Editing a minibinder against YlaN

The target is the UPF0358 protein YlaN: MASEMIVDHRQKAFELLKVDAEKILKLIRVQMDNLTMPQCPLYEEVLDTQMFGLSREIDFAVRLGLVDEKDGKDLLYTLERELSALHDAFTAK

The starting minibinder is: NVENRSVSELIELAVSYAADVAEEMMEAAEEDEDDDDVERRRRWILRTVTFLFPNLLELILAISQ

This is the structural model for those sequences.
């Protein structure tokens, strides 16, 4: 009973972090789909702010024991790869 | 640890954590910053905390149900 509640909290925490990461991923993908359109002048600043904020949110969850450090790093790595791909696409234009 | 804490205790931890993040960002100041650099850094801190703190609260609410 108590063990199941603790595991449930960890599952809920990681699912929420994935939802937060998906929000950022959608922003990255929108920019990827609109490379030929005029860009918002602040898009890079917004993405950098949200990436940093997510990293701090994940660190908070790890410090509380809700998320394993490895899982948090894997989630960020996925987003960092997508952001790098966006930057490469802009450079190739 | 988290399973024995009240929601108010968890919120206090989130507030303290967000304040620590803001303090770390303020401590990154360069010696010769002009007024524009200071204002740009303050804007960046505000945007970051405005994004971070609601997400910390949402995390606490999710695990408190």
């Amino acid at each position: 009973m108590a063990s199941e509640m603790i595991v449930d909290h960890r599952q809920k925490a990681f699912e929420l972090l994935k939802v937060d990461a998906e929000k950022i991923l959608k922003l990255i993908r929108v920019q990827m789909d609109n490379l030929t359109m005029p860009q918002c002048p602040l898009y890079e600043e917004v993405l950098d702010t949200q990436m940093f904020g997510l990293s701090r949110e994940i660190d908070f969850a790890v410090r509380l024991g809700l998320v394993d450090e490895k899982d948090g790093k894997d989630l960020l790595y996925t987003l960092e790869r997508e952001l790098s791909a966006l930057h490469d696409a802009f450079t190739a234009k | 640890n988290v399973e024995n804490r009240s929601v108010s205790e968890l919120i206090e931890l989130a507030v303290s954590y967000a304040a620590d993040v803001a303090e770390e960002m303020m401590e990154a100041a360069e010696e010769d910053e002009d007024d524009d650099d200071v204002e740009r850094r303050r804007r960046w801190i505000l945007r970051t905390v405005t994004f971070l703190f609601p997400n910390l609260l949402e995390l606490i609410l999710a695990i408190s149900q």

All structures and binding effects here come from computation, and none has been measured.

Is the L56R/A62R mutant likely to gain or lose affinity? It is predicted to lose a great deal. Binder Leu56, in the second helix, packs against target Glu57 and Phe60, while binder Ala62 only grazes the target. The mutant cannot be placed reliably, perhaps because arginine is a poor substitute for leucine in that snug contact.

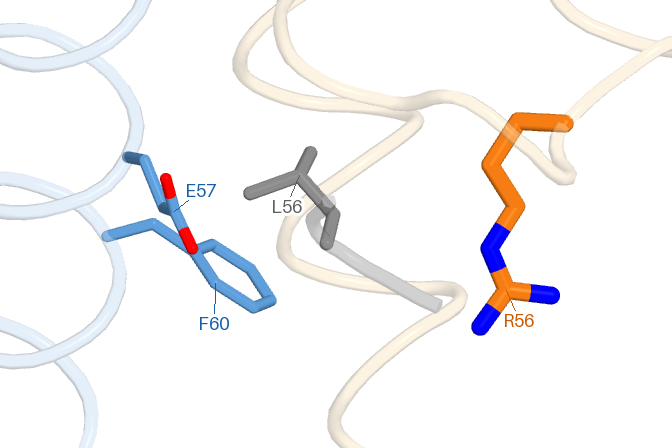
L56R overlaid on the earlier design's pose, with the old side chain gray, the new one orange, and target Glu57 and Phe60 blue. Each close-up shows one of several predicted models, with close polar atoms joined by dashes; the description keeps to bonds found in a majority of the models.

Is T48Y/E58R worth synthesizing for tighter binding? No, it is predicted to bind worse. Binder Tyr48 keeps the threonine's contact with target Phe52 and adds Thr49. Binder Arg58 replaces a like-charge pairing with a salt bridge to target Asp20. Both look attractive, but binder Arg43 and Leu52 lose contacts with target Glu45 and Glu57, respectively, which may outweigh the gains.

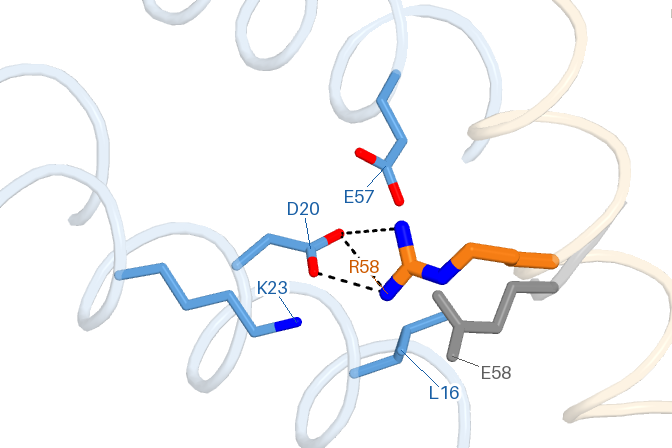
E58R with target Leu16, Asp20, Lys23 and Glu57.

If I introduce F51Y/N55Y, does binding go down? Yes, predicted binding drops sharply, and no dependable pose emerges. Binder Phe51 originally rests on target Gln50, Gly53 and Leu54, and binder Asn55 on target Glu57. Two tyrosines a helical turn apart may crowd this surface.

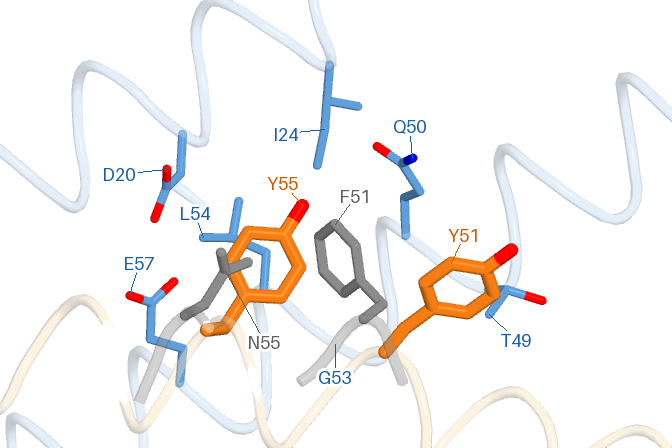
F51Y and N55Y with target residues including Gln50, Gly53, Leu54 and Glu57.

Would T48I/L59V gain or lose affinity? A large loss is expected. Binder Thr48 touches target Phe52, and binder Leu59 fits among target Ala13, Leu16, Phe60 and Ala61. The mutant's pose is uncertain, but a shorter valine could leave that hydrophobic patch underfilled.

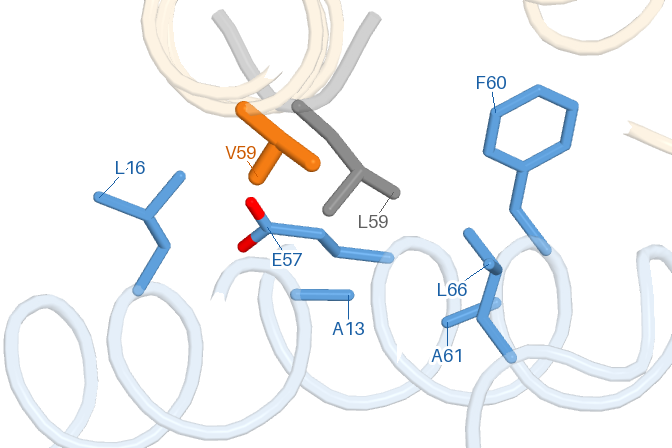
L59V with target residues including Ala13, Leu16, Phe60 and Ala61.

Is R47T/F51T worth making? Probably not, since predicted binding is about the same. Binder Thr47 gives up the arginine's salt bridge to target Glu45, and binder Thr51 merely brushes target Gln50. Binder Glu3 picks up target Ile6. Neither original side chain appears essential, and the starting design stays.

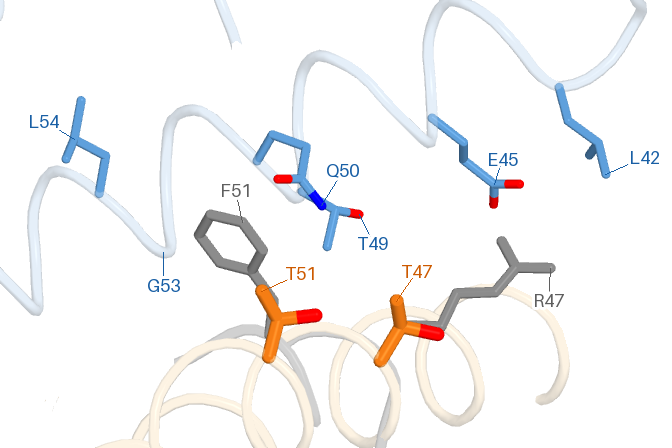
R47T and F51T with target residues including Glu45, Thr49 and Gln50.

Does binding go down with Y17D/M25L? Yes, steeply in the prediction, which finds no convincing complex. In the binder's first helix, Tyr17 hydrogen-bonds to target Arg56 and Asp59 and packs against both, as well as Phe60 and Arg63. Binder Met25 touches target Phe52. Aspartate lacks the ring's reach and would bring negative charge near target Asp59, making it the likelier culprit.

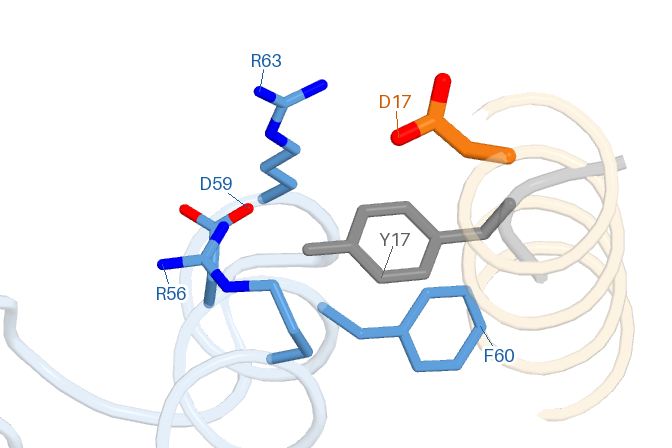
Y17D overlaid on the earlier design's pose, with target Arg56, Asp59, Phe60 and Arg63.

Which way does R5M/F51Y move affinity? Predicted affinity rises, so this becomes the best design so far and both edits carry forward. Binder position 5, in a loop, makes no lasting contact before or after. Binder Tyr51 retains target Gln50 and Gly53 but leaves Leu54. These contacts don't explain the gain, though it suggests that N55Y was the problem in the earlier pairing.

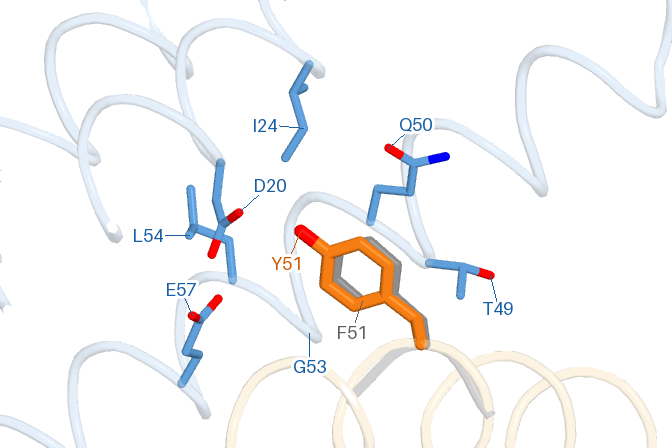
F51Y with target residues including Gln50, Gly53 and Leu54.

Would R47H/E58I be worth synthesizing? No, it is expected to bind much worse than the best design so far. Binder His47 keeps target Thr49 but loses Leu42 and the Glu45 salt bridge. Binder Ile58 removes the charge near target Asp20 and touches Leu16, while binder Val21 slips off target Phe52. That salt bridge was given up harmlessly before, so it is an unconvincing explanation on its own.

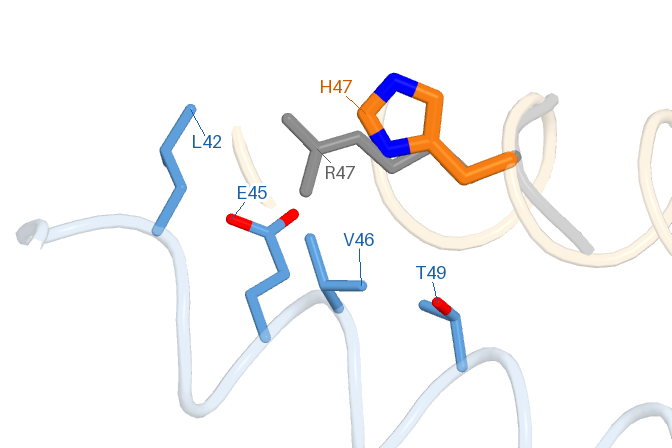
R47H with target Leu42, Glu45, Val46 and Thr49.

If I try Y17I/L52I, does binding fall? Yes, the modelled fall is large, with no reliable pose. Isoleucine cannot make binder Tyr17's side-chain hydrogen bonds. It also branches closer to the backbone than binder Leu52, which may spoil the fit against target Arg56 and Glu57.

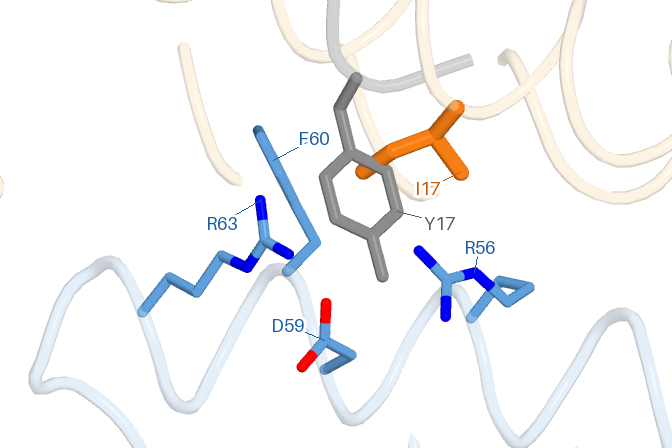
Y17I with target Arg56, Asp59, Phe60 and Arg63.

Is R43S/L52N likely to gain or lose affinity? It is predicted to lose heavily. Binder Ser43 gives up the arginine's salt bridge to target Glu45. Binder Asn52 no longer packs on target Arg56 and Glu57, and only skims Gly53. Leucine probably suits the nonpolar stems of those charged side chains better than a small amide does.

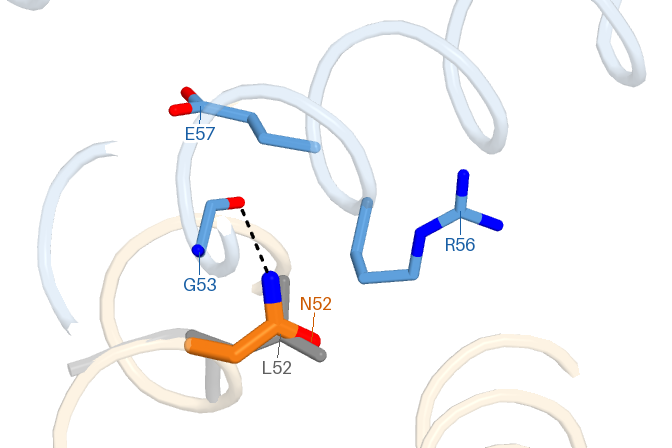
L52N with target Gly53, Arg56 and Glu57.

Is A14S/L52H worth making for tighter binding? No, computed binding is far weaker and the pose is unresolved. Binder Ala14 has only a glancing contact with target Phe60, so suspicion falls on histidine, a flat, polar replacement for binder Leu52.

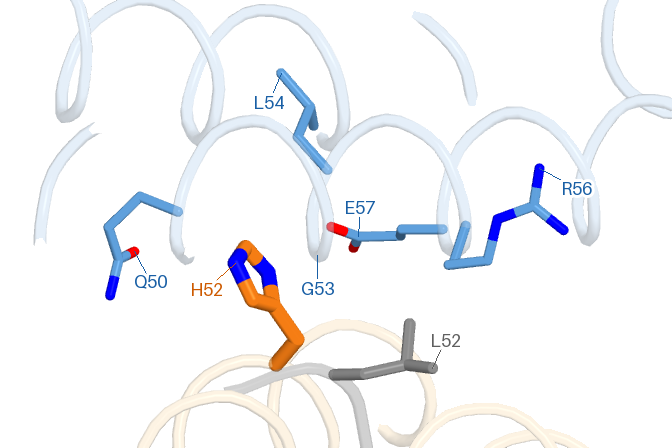
L52H with target residues including Gly53, Arg56 and Glu57.

Does M25Y/L59V lower binding? Yes, greatly, according to a prediction that again cannot settle on a pose. Tyrosine adds bulk where binder Met25 meets target Phe52. L59V has now fared badly with two different partners, which supports the idea that its patch needs leucine's reach without proving it.

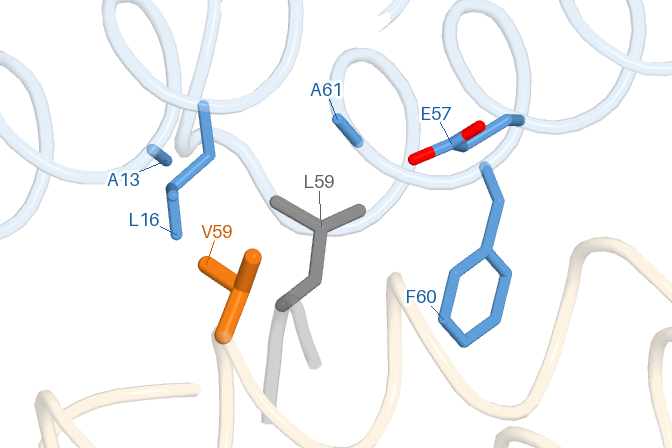
L59V with target Ala13, Leu16, Glu57, Phe60 and Ala61.

Should P54G/N55L gain or lose affinity? It is expected to gain, becoming the best design so far with both edits kept. Binder Leu55 holds the asparagine's contact with target Glu57 and adds Gly53, whose lack of a side chain may leave room for leucine. Binder position 54 makes no steady contact, but removing proline could relax the helix, so either edit may contribute. Binder Trp44 gains target Glu45 and Asp48, and binder Val2 gains target Leu66, while binder Arg43 loses its salt bridge.

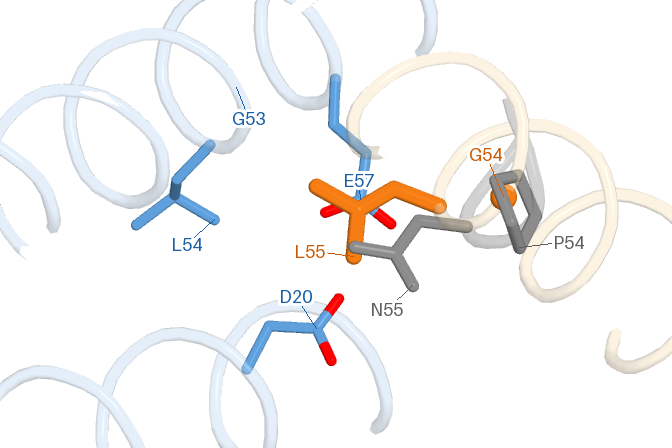
P54G and N55L with target Asp20, Gly53, Leu54 and Glu57.

Is L52W/L56S worth synthesizing? No, it is predicted to bind far worse, with no trustworthy pose. Binder Leu52 now lies against target Gly53 and Arg56, where tryptophan may be too large. Serine is probably too small and polar to replace binder Leu56 against target Glu57 and Phe60.

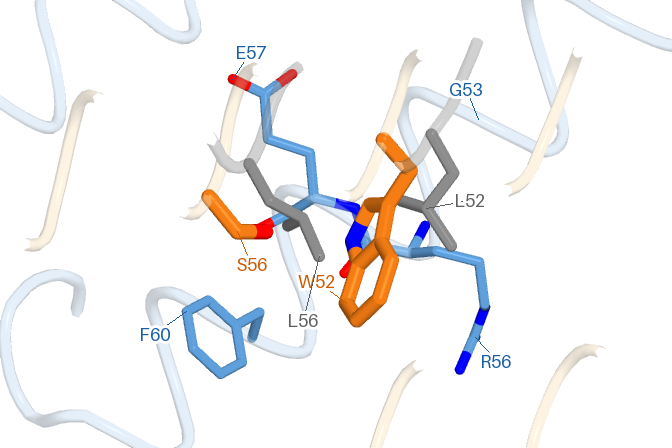
L52W and L56S with target Gly53, Arg56, Glu57 and Phe60.

If I introduce T48R/L61E, does binding go down? No, predicted binding holds roughly steady, and the edits are not kept. Binder Arg48 stays on target Phe52 and trades the threonine's hydrogen bond to Thr49 for a salt bridge to Asp48. Binder position 61 stays clear of the target. Binder Glu24 pairs with target Arg56, but binder Trp44 loses its contacts, so the changes may cancel.

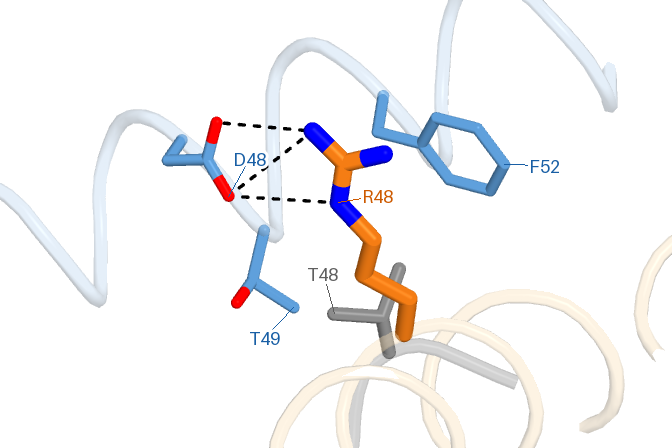
T48R with target Asp48, Thr49 and Phe52.

Is E3A/L56Y likely to gain or lose affinity? A large loss is predicted. Binder Ala3 settles against target Ile6, and binder Tyr56 adds target Arg56 to the leucine's contacts with Glu57 and Phe60. Meanwhile binder Tyr17 loses its packing on target Arg56 and its hydrogen bond to that residue's backbone. The new ring may be competing with the existing one.

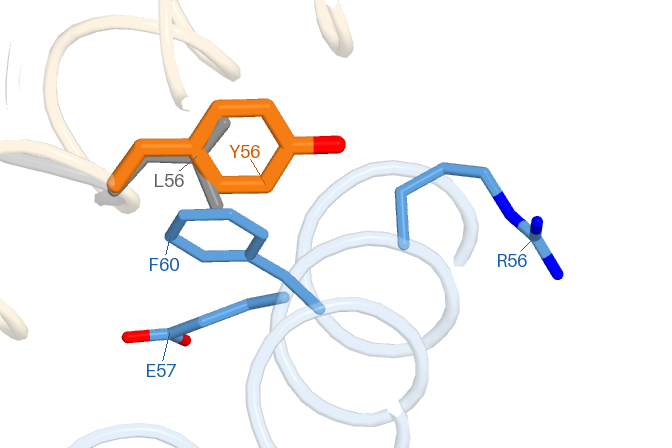
L56Y with target Arg56, Glu57 and Phe60.

The best design overall carries R5M/F51Y/P54G/N55L, and it is predicted to bind far better than the start, with a confidently modelled interface: NVENMSVSELIELAVSYAADVAEEMMEAAEEDEDDDDVERRRRWILRTVTYLFGLLLELILAISQ

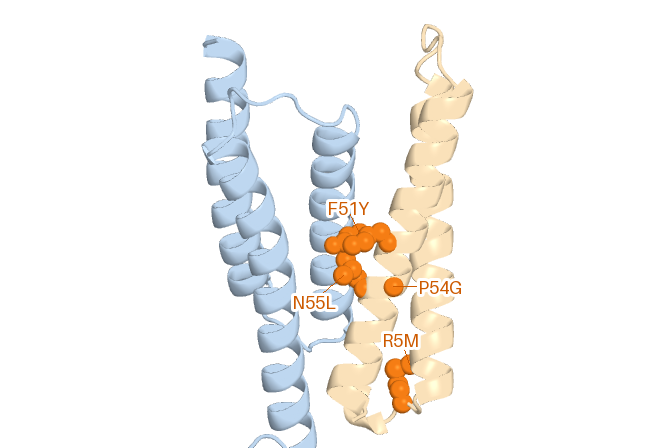
The final complex, with the target pale blue, the binder pale orange and the changed side chains as orange spheres.

The predictions favor a binder that covers the target helix from Glu45 to Arg63 with closely fitting, mostly nonpolar side chains. Binder Tyr17 supplies a ring and hydrogen bonds around target Arg56 and Asp59. Leucines at binder positions 52, 55 and 56 cover target Gly53, Arg56, Glu57 and Phe60, and binder Leu59 fills the patch formed by target Ala13, Leu16, Phe60 and Ala61. Around this core, binder Val21, Met25 and Thr48 meet target Phe52, binder Trp44 and Tyr51 flank target Thr49, and binder Ile63 reaches target His9.

The predictions argue against replacing binder Tyr17, changing the size, branching or polarity of Leu52, Leu56 or Leu59, or putting tyrosine at position 55. Binder positions 47 and 51 look more forgiving, and new salt bridges at the edges bring no predicted gain. Because every mutant carries two edits, these single-position preferences remain inferences.